The target is a ribosomal protein S18 acetylase RimI-like enzyme from Saccharopolyspora, or possibly one domain of it. Its binding site combines an exposed strand edge, a nonpolar surface rich in alanine, and loops bearing several arginines.

Target sequence: MTGPTSCSSGLDAVDRIFEVERAAADTWPATTVRESQGWLLRHCERLRRGRSNSALPPRHVRDLDSSVDELVRFYADHGAPPRVQVGPMPWHAELDEHLAARGFRRDGSVRVLTSGRVLDTAEHAPEVRVRLDAEPTPDWLAASVAAGGRAEPALAAIGGPVRFATAEVDGVAAGVGLFVVRGSWCAVYCMATAAAFRRRGIARSVLRAGARWARDSGAAELFLQVAADNEPAVRLYAGCGFESSHEYHYRVADTRI

The starting design is a 63-residue minibinder, with a short strand and a loop leading into three helices: MEFISINTDQDNKDDQDYINSEESKAKRKEAVDRLEQLAEDQGKEPSELTGQEVLDIIEEVFS

Predicted complex (target, then binder):
Amino acid sequence: MTGPTSCSSGLDAVDRIFEVERAAADTWPATTVRESQGWLLRHCERLRRGRSNSALPPRHVRDLDSSVDELVRFYADHGAPPRVQVGPMPWHAELDEHLAARGFRRDGSVRVLTSGRVLDTAEHAPEVRVRLDAEPTPDWLAASVAAGGRAEPALAAIGGPVRFATAEVDGVAAGVGLFVVRGSWCAVYCMATAAAFRRRGIARSVLRAGARWARDSGAAELFLQVAADNEPAVRLYAGCGFESSHEYHYRVADTRI
Amino acid sequence: MEFISINTDQDNKDDQDYINSEESKAKRKEAVDRLEQLAEDQGKEPSELTGQEVLDIIEEVFS
């Protein structure tokens, strides 16, 4: 029996989930952020994503009425509907029920996946070359825009080491990803592949290169978010060594007049 | 060239609705068309533009 390992096995699994969620907030920072009563109130006018436009609750929510009143005021002041990230369930069940009673509806569910190792078949795609750049390249930006992703409002605010990954086949950009290290975590964002290069190991090649860089930069694990109903993406990431960590959902209400 | 997202940047219905909207599609097409035109005007491929040239176009289109 090793004492350090036995001691670390006592860590609360919920504490780990909140560590991941704080890393997610830090690696994709909103352009407007207010921290109050343990909440992180996040807004980005130029993006619609929930992770840029939602209140992130603390582990322990105190005074539900006061906290929700404050976040409602915050989003009203920014001309946006109030949105709350809720989960993991059932930990946030009281918050979820309170929001429902206040007229918040559910708005999307997200699976958070983690991997300490990316299972690797990238060596079966020797034609794929992945470059990692500290700044977004023209090819990276064009691919991201074409895929419907818009990282540019967040790019100036990203803290910590970052790499923009571009996978190439014969000099042609075939896939992209974004890797952001924060502490022992590396976030994976903006994964996209060219439709013409499907089933050629592009995504796996990007993940292998990014994961190697992340480990060399001090990260112990990678994480990413996937819409809960995106089964093809979930299967892809499972094949790359990602496992389910937890789920969350949004609660959103109409903007008051 | 068409790119397909494989970890969603569409984590809620409002964002999904926007990404699929005609407005969003038109802005993405405009950005790509302007990148191609700028490269053509300089006798270059789009991959040869500078990062700042690309960011400037994106900022103008999505402002």

All structures and binding outcomes here are computational predictions, and none has been measured. Each trial is compared with the baseline, the best design up to that point.

Trial 1 puts threonine in place of Asn12, in the binder's loop, and predicted binding is improved. Asparagine hydrogen-bonds to the backbone of the target's Arg48. Threonine gives up that bond, stays against the target's Tyr250 and adds contact with its Arg83, suggesting that a compact, branched side chain fits this spot better. The mutation enters the baseline.

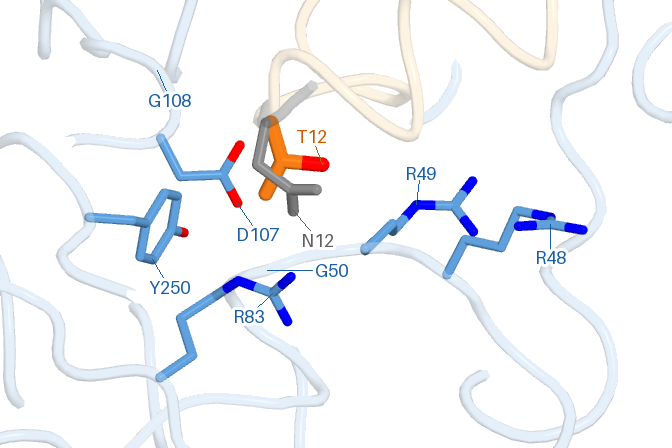
Threonine (orange) in place of Asn12 (gray), with target residues in blue, including Arg48, Arg83 and Tyr250. In every panel, a dashed line is a polar contact in that particular model; a bond that most other predictions lack is treated as absent in the text.

Trial 2 combines arginine in place of Met1 with asparagine in place of Asp9, giving a poorer predicted binder. The terminal methionine rests on the target's Ala194 and Phe197, a nonpolar patch that arginine leaves. In the loop, neutral asparagine remains beside the target's Arg49 but cannot keep aspartate's salt bridges to it and Arg51. Either loss could be responsible.

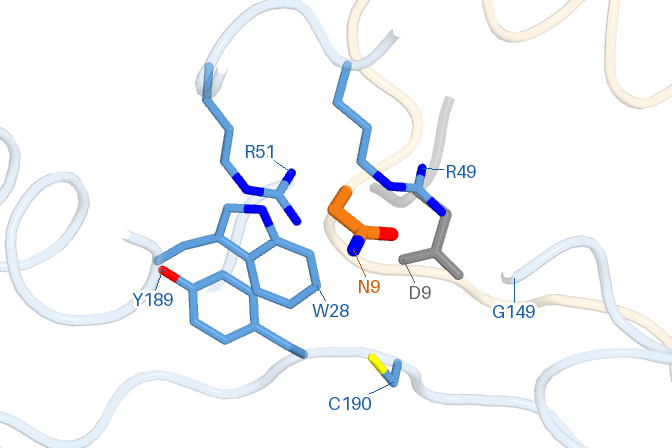
Asparagine in place of Asp9, near the target's Arg49 and Arg51.

In trial 3, serine in place of Thr8 leaves predicted binding essentially unchanged. Both loop residues hydrogen-bond with the target's Arg51 and Gln225 and lie against its Val226. Serine retains the hydroxyl, so threonine's extra methyl group appears to add little. The baseline keeps threonine.

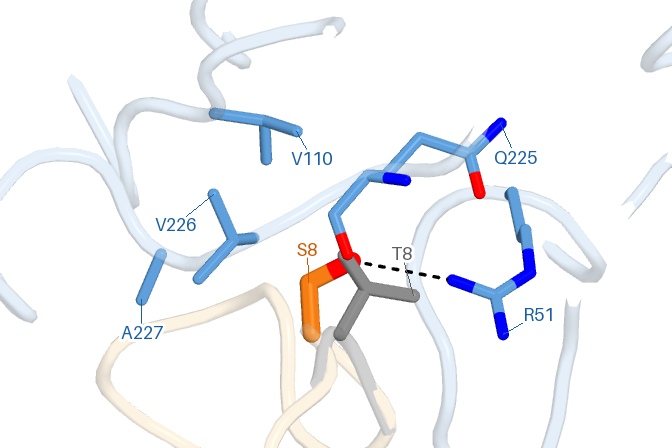
Serine in place of Thr8, with the target's Arg51, Gln225 and Val226.

Trial 4 alters the binder's third helix, with arginine in place of Glu59 and isoleucine in place of Phe62, and the modelled interface deteriorates. Glutamate forms salt bridges with the target's Arg46 and Arg150. Arginine pairs with the target's Glu152 instead, but brings positive charge close to Arg46. Isoleucine preserves phenylalanine's contacts with the target's Val145 and Arg150. Charge reversal is a plausible cause, although losing the aromatic ring may also matter.

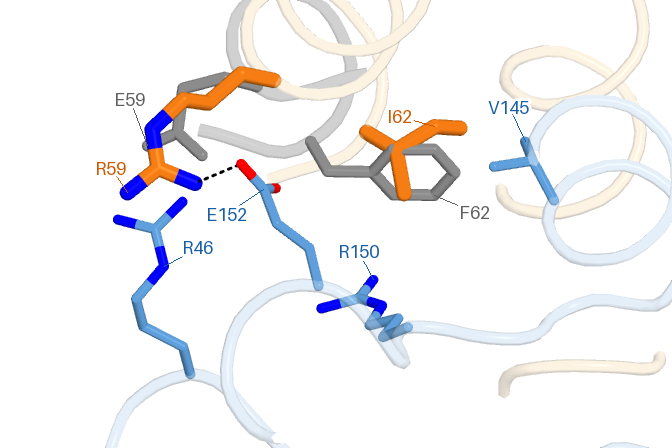
Arginine in place of Glu59 and isoleucine in place of Phe62, with the target's Arg46, Val145, Arg150 and Glu152.

With glutamine in place of Asn7 in trial 5, predicted binding is reduced. This loop asparagine nestles against the target's Met191 and Tyr237. Glutamine, one methylene longer, shifts onto the target's Tyr189 and hydrogen-bonds to the nearby backbone. Added hydrogen bonds need not help, since polar groups must shed water to form them, and here they may not repay the lost packing.

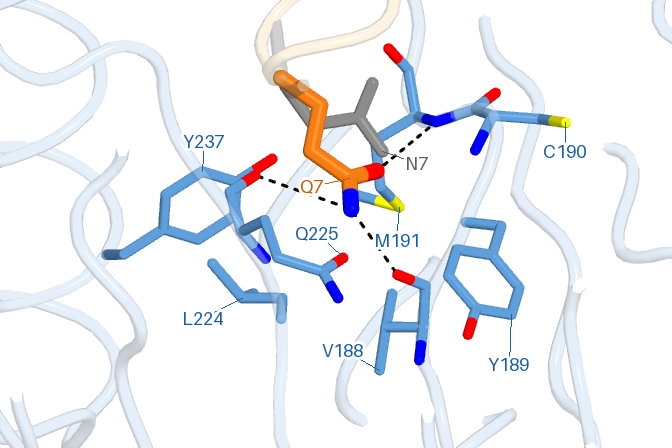
Glutamine in place of Asn7, among the target's Tyr189, Met191 and Tyr237.

Trial 6 puts lysine in place of Tyr18 and alanine in place of Val32, and the variant is a poorer predicted binder. In the first helix, lysine still lies against the target's Arg48, but offers it a like charge where tyrosine offers an aromatic ring. In the second, alanine loses valine's glancing contact with the target's Ala146. Both could contribute, and the trial does not separate them.

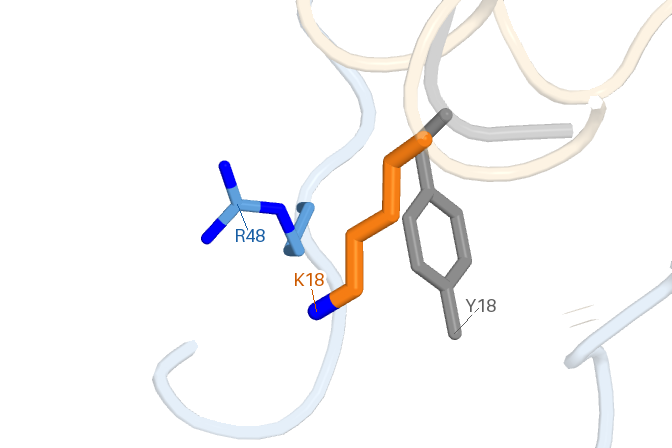
Lysine in place of Tyr18, beside the target's Arg48.

Trial 7 pairs phenylalanine in place of Asp9 with aspartate in place of Glu59, and predicted binding stays about level. Phenylalanine trades salt bridges with the target's Arg49 and Arg51 for packing against its Ala147, Gly148, Gly149 and Cys190. The shorter acid at position 59 still reaches the target's Arg46 and Arg150, while the binder's Asp14 gains a salt bridge to the target's Arg105. Gains and losses may cancel, and neither mutation is kept.

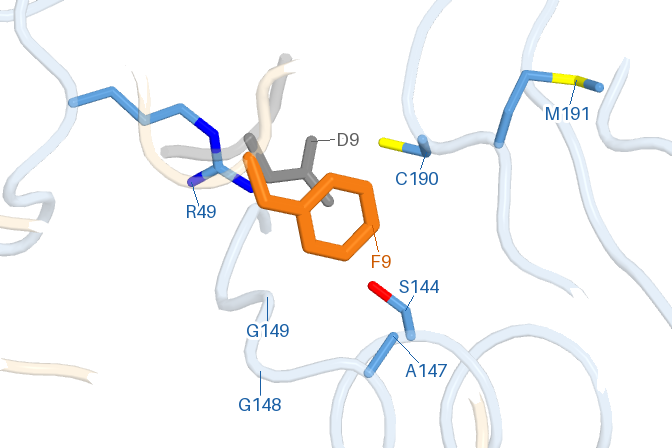
Phenylalanine in place of Asp9, with the target's Arg49, Ala147, Gly148 and Cys190.

In trial 8, with phenylalanine in place of Asp11, the modelled interface deteriorates sharply. This loop aspartate hydrogen-bonds to the backbone of the target's Gly50 and Arg51, and to its Tyr250. A bulky hydrocarbon ring can make none of these bonds, which probably removes an anchor. The variant cannot be placed reliably on the target, so its own contacts are unknown.

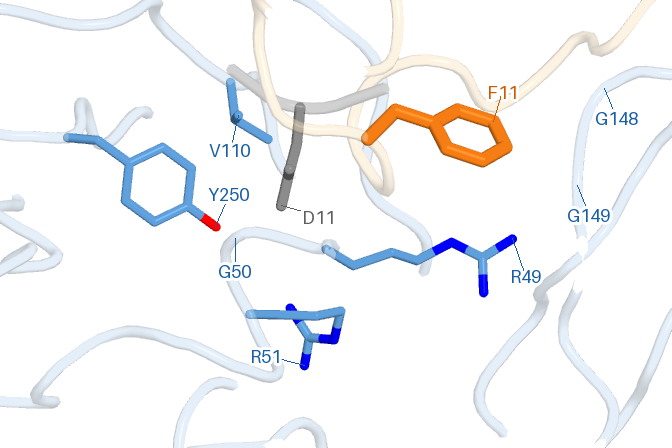
Phenylalanine in place of Asp11, with the target's Gly50, Arg51 and Tyr250.

Trial 9 introduces tryptophan in place of Phe3 and leucine in place of Ile6, with no appreciable change in predicted binding. From the binder's strand, phenylalanine fills a pocket lined by the target's Ala143, Ala146, Ala147, Ala174 and Ala192 through Ala194. Tryptophan occupies it too, extending to the target's Gly175 and Val176. In the loop, leucine reproduces isoleucine's contacts with the target's Met191 and Tyr237. The pocket seems to accept either ring, and the baseline stands.

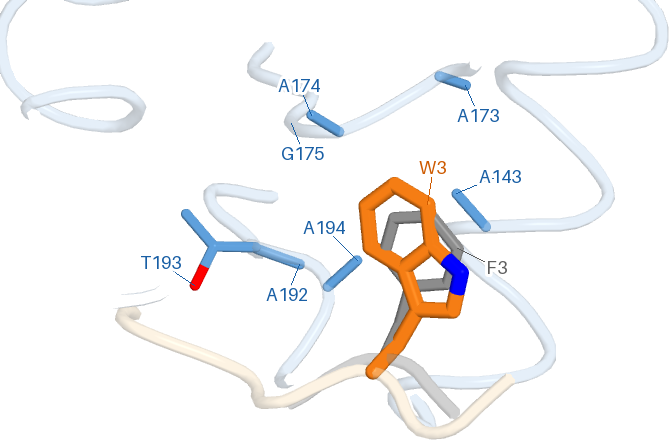
Tryptophan in place of Phe3, among the target's Ala143, Ala174, Gly175 and Ala192.

Trial 10 puts lysine in place of Ile4 and asparagine in place of Asp11, producing a far poorer predicted binder. In the baseline, isoleucine pairs its backbone with the target's Thr193 and leans on its Ala195, while aspartate holds the target's Gly50, Arg51 and Tyr250. The variant's position is too uncertain to assign contacts. Losing a strand-favoring residue could hurt, as could removing negative charge beside an arginine-rich loop.

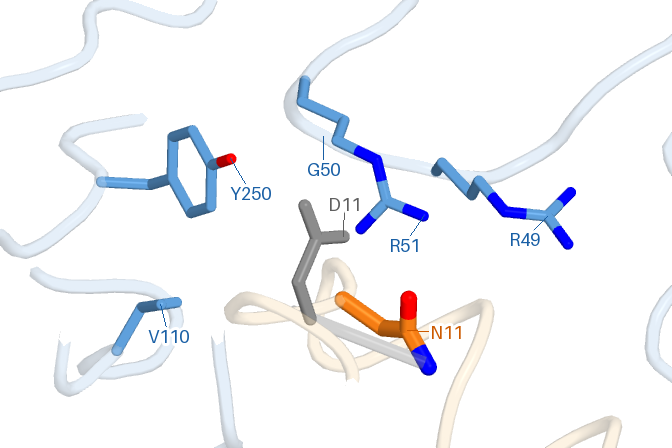
Asparagine in place of Asp11, superimposed on the baseline's pose near the target's Gly50, Arg51 and Tyr250.

Trial 11 combines leucine in place of Ile6 with aspartate in place of Asn7, and predicted binding is reduced. Both original residues touch the target's Met191 and Tyr237, but the variant yields no trustworthy arrangement for comparison. Because leucine appears tolerated in trial 9, suspicion falls on the new charge beside these largely nonpolar side chains, though it is not tested alone.

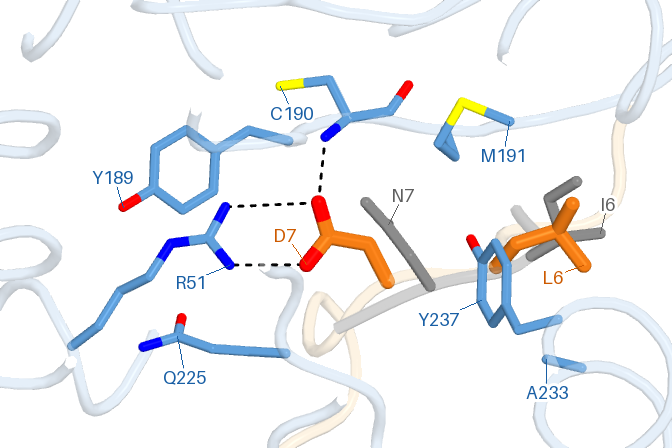
Leucine in place of Ile6 and aspartate in place of Asn7, near the target's Met191 and Tyr237.

In trial 12, serine in place of the binder's Gly51 makes a better predicted binder. Glycine, in the third helix, only grazes the target's Pro138 and Leu141. Serine's hydroxyl hydrogen-bonds to the backbone of the target's Pro136, which may secure this end of the helix. Serine joins Thr12 in the baseline.

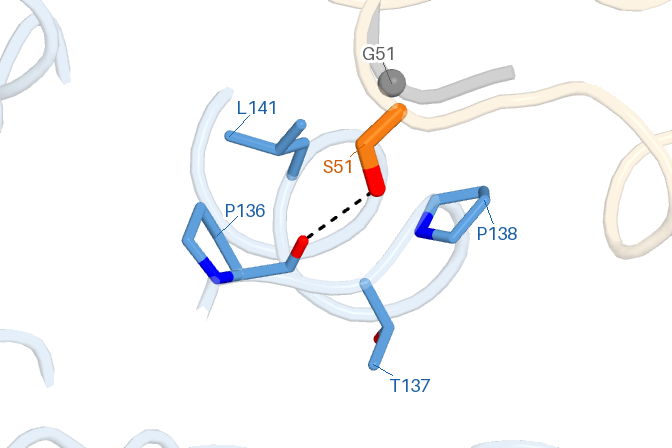
Serine in place of the binder's Gly51, beside the target's Pro136, Pro138 and Leu141.

Trial 13 puts leucine in place of Ile6 and isoleucine in place of Leu35, and the modelled interface improves greatly. Leu6 keeps the backbone bonds to the target's Met191 and Tyr237, and now reaches its Ala192, Thr193 and Leu236. Ile35, in the second helix, meets the target's Ala142 as its predecessor does. Elsewhere, the binder's Asp11 gains a salt bridge to the target's Arg51 and the binder's Ala31 settles against the target's Val145, while loop contacts with the target's Gln225 and Asp107 are lost.

Better nonpolar packing is one possible explanation. However, the variants carrying Leu6 in trials 9 and 11 show no gain, so the benefit may depend on Ile35 or on the combination, perhaps helped by Ser51. Both mutations are carried forward.

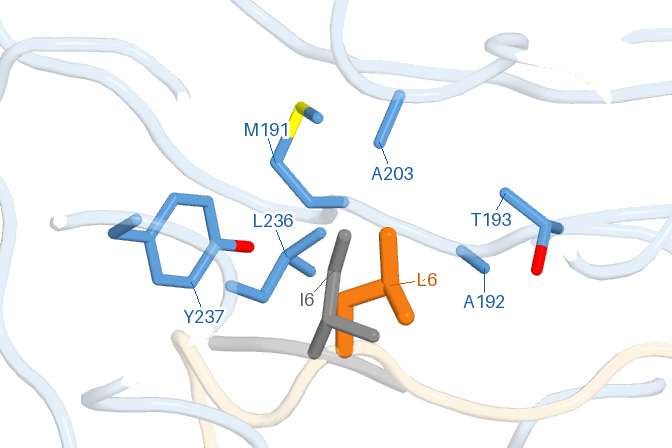
Leucine in place of Ile6, with the target's Met191, Thr193, Leu236 and Tyr237.

With asparagine in place of Gln10 and histidine in place of Arg28, trial 14 leaves predicted binding much the same. The loop glutamine hardly meets the target, and asparagine makes no lasting contact. In the second helix, histidine exchanges arginine's hydrogen bond to the backbone of the target's Ala146 for bonds to its Gly148 and Gly149, while some packing is lost elsewhere. This looks like an even trade, and neither mutation is retained.

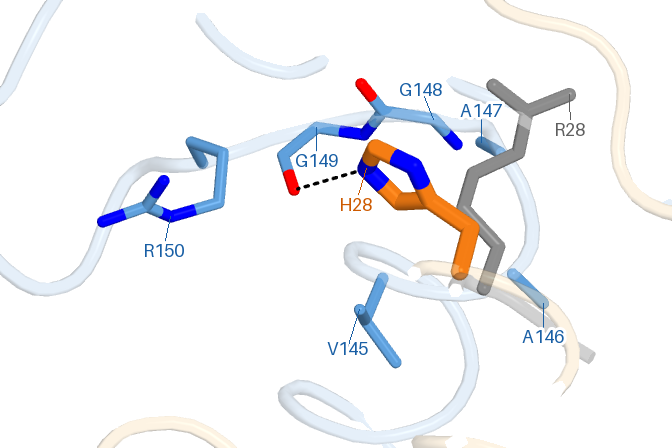
Histidine in place of Arg28, near the target's Ala146, Gly148 and Gly149.

Trial 15 puts lysine in place of Leu6, and predicted binding is roughly unchanged. Lysine keeps the backbone bonds and the packing against the target's Met191, Ala192, Thr193 and Leu236. Its long hydrocarbon stem presumably stands in for leucine, so this position seems not to require leucine specifically. The baseline keeps Leu6.

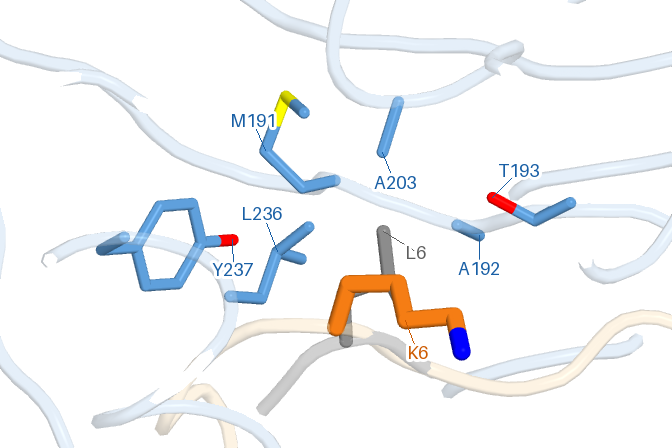
Lysine in place of Leu6, with the target's Met191, Ala192, Thr193 and Leu236.

The best design overall comes from trial 13. It differs from the start by Leu6, Thr12, Ile35 and Ser51, and is a far better predicted binder, with a confidently modelled interface.

Final sequence: MEFISLNTDQDTKDDQDYINSEESKAKRKEAVDRIEQLAEDQGKEPSELTSQEVLDIIEEVFS

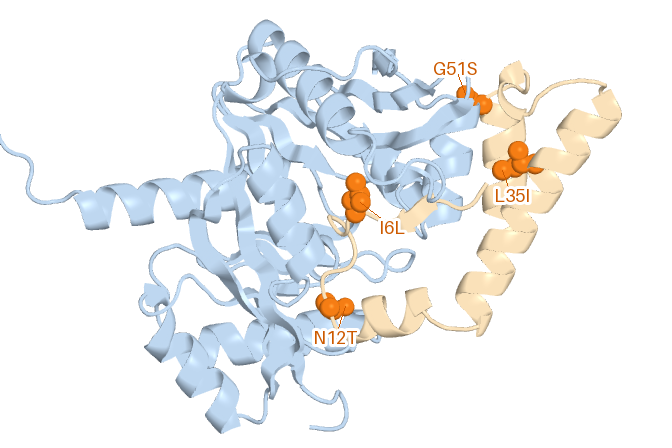
The final complex, with the target pale blue, the binder pale orange and the side chains that differ from the start as orange spheres.

The predictions favor a binder whose backbone at positions 2, 4 and 6 pairs with the target's Ala195, Thr193 and Met191, with an aromatic ring at position 3 filling the alanine pocket. Position 6 suits a side chain with enough hydrocarbon to reach the target's Leu236, and the best design combines leucine there with isoleucine at 35. In the binder's loop, the predictions favor aspartate at 11 as an apparent anchor, threonine at 12 and asparagine at 7, while either small hydroxyl residue serves at 8. The third helix does best with serine at 51, and its Val54, Leu55, Ile58 and Phe62 cover the surface around the target's Leu141 and Val145.

The clearest things to avoid are a bulky nonpolar residue at binder position 11 and a longer amide at 7. Paired mutations also caution, less directly, against an acid at 7, a neutral amide at 11, and positive charge either in place of the nonpolar residues at 1 and 4 or facing the target's arginines from 18 and 59.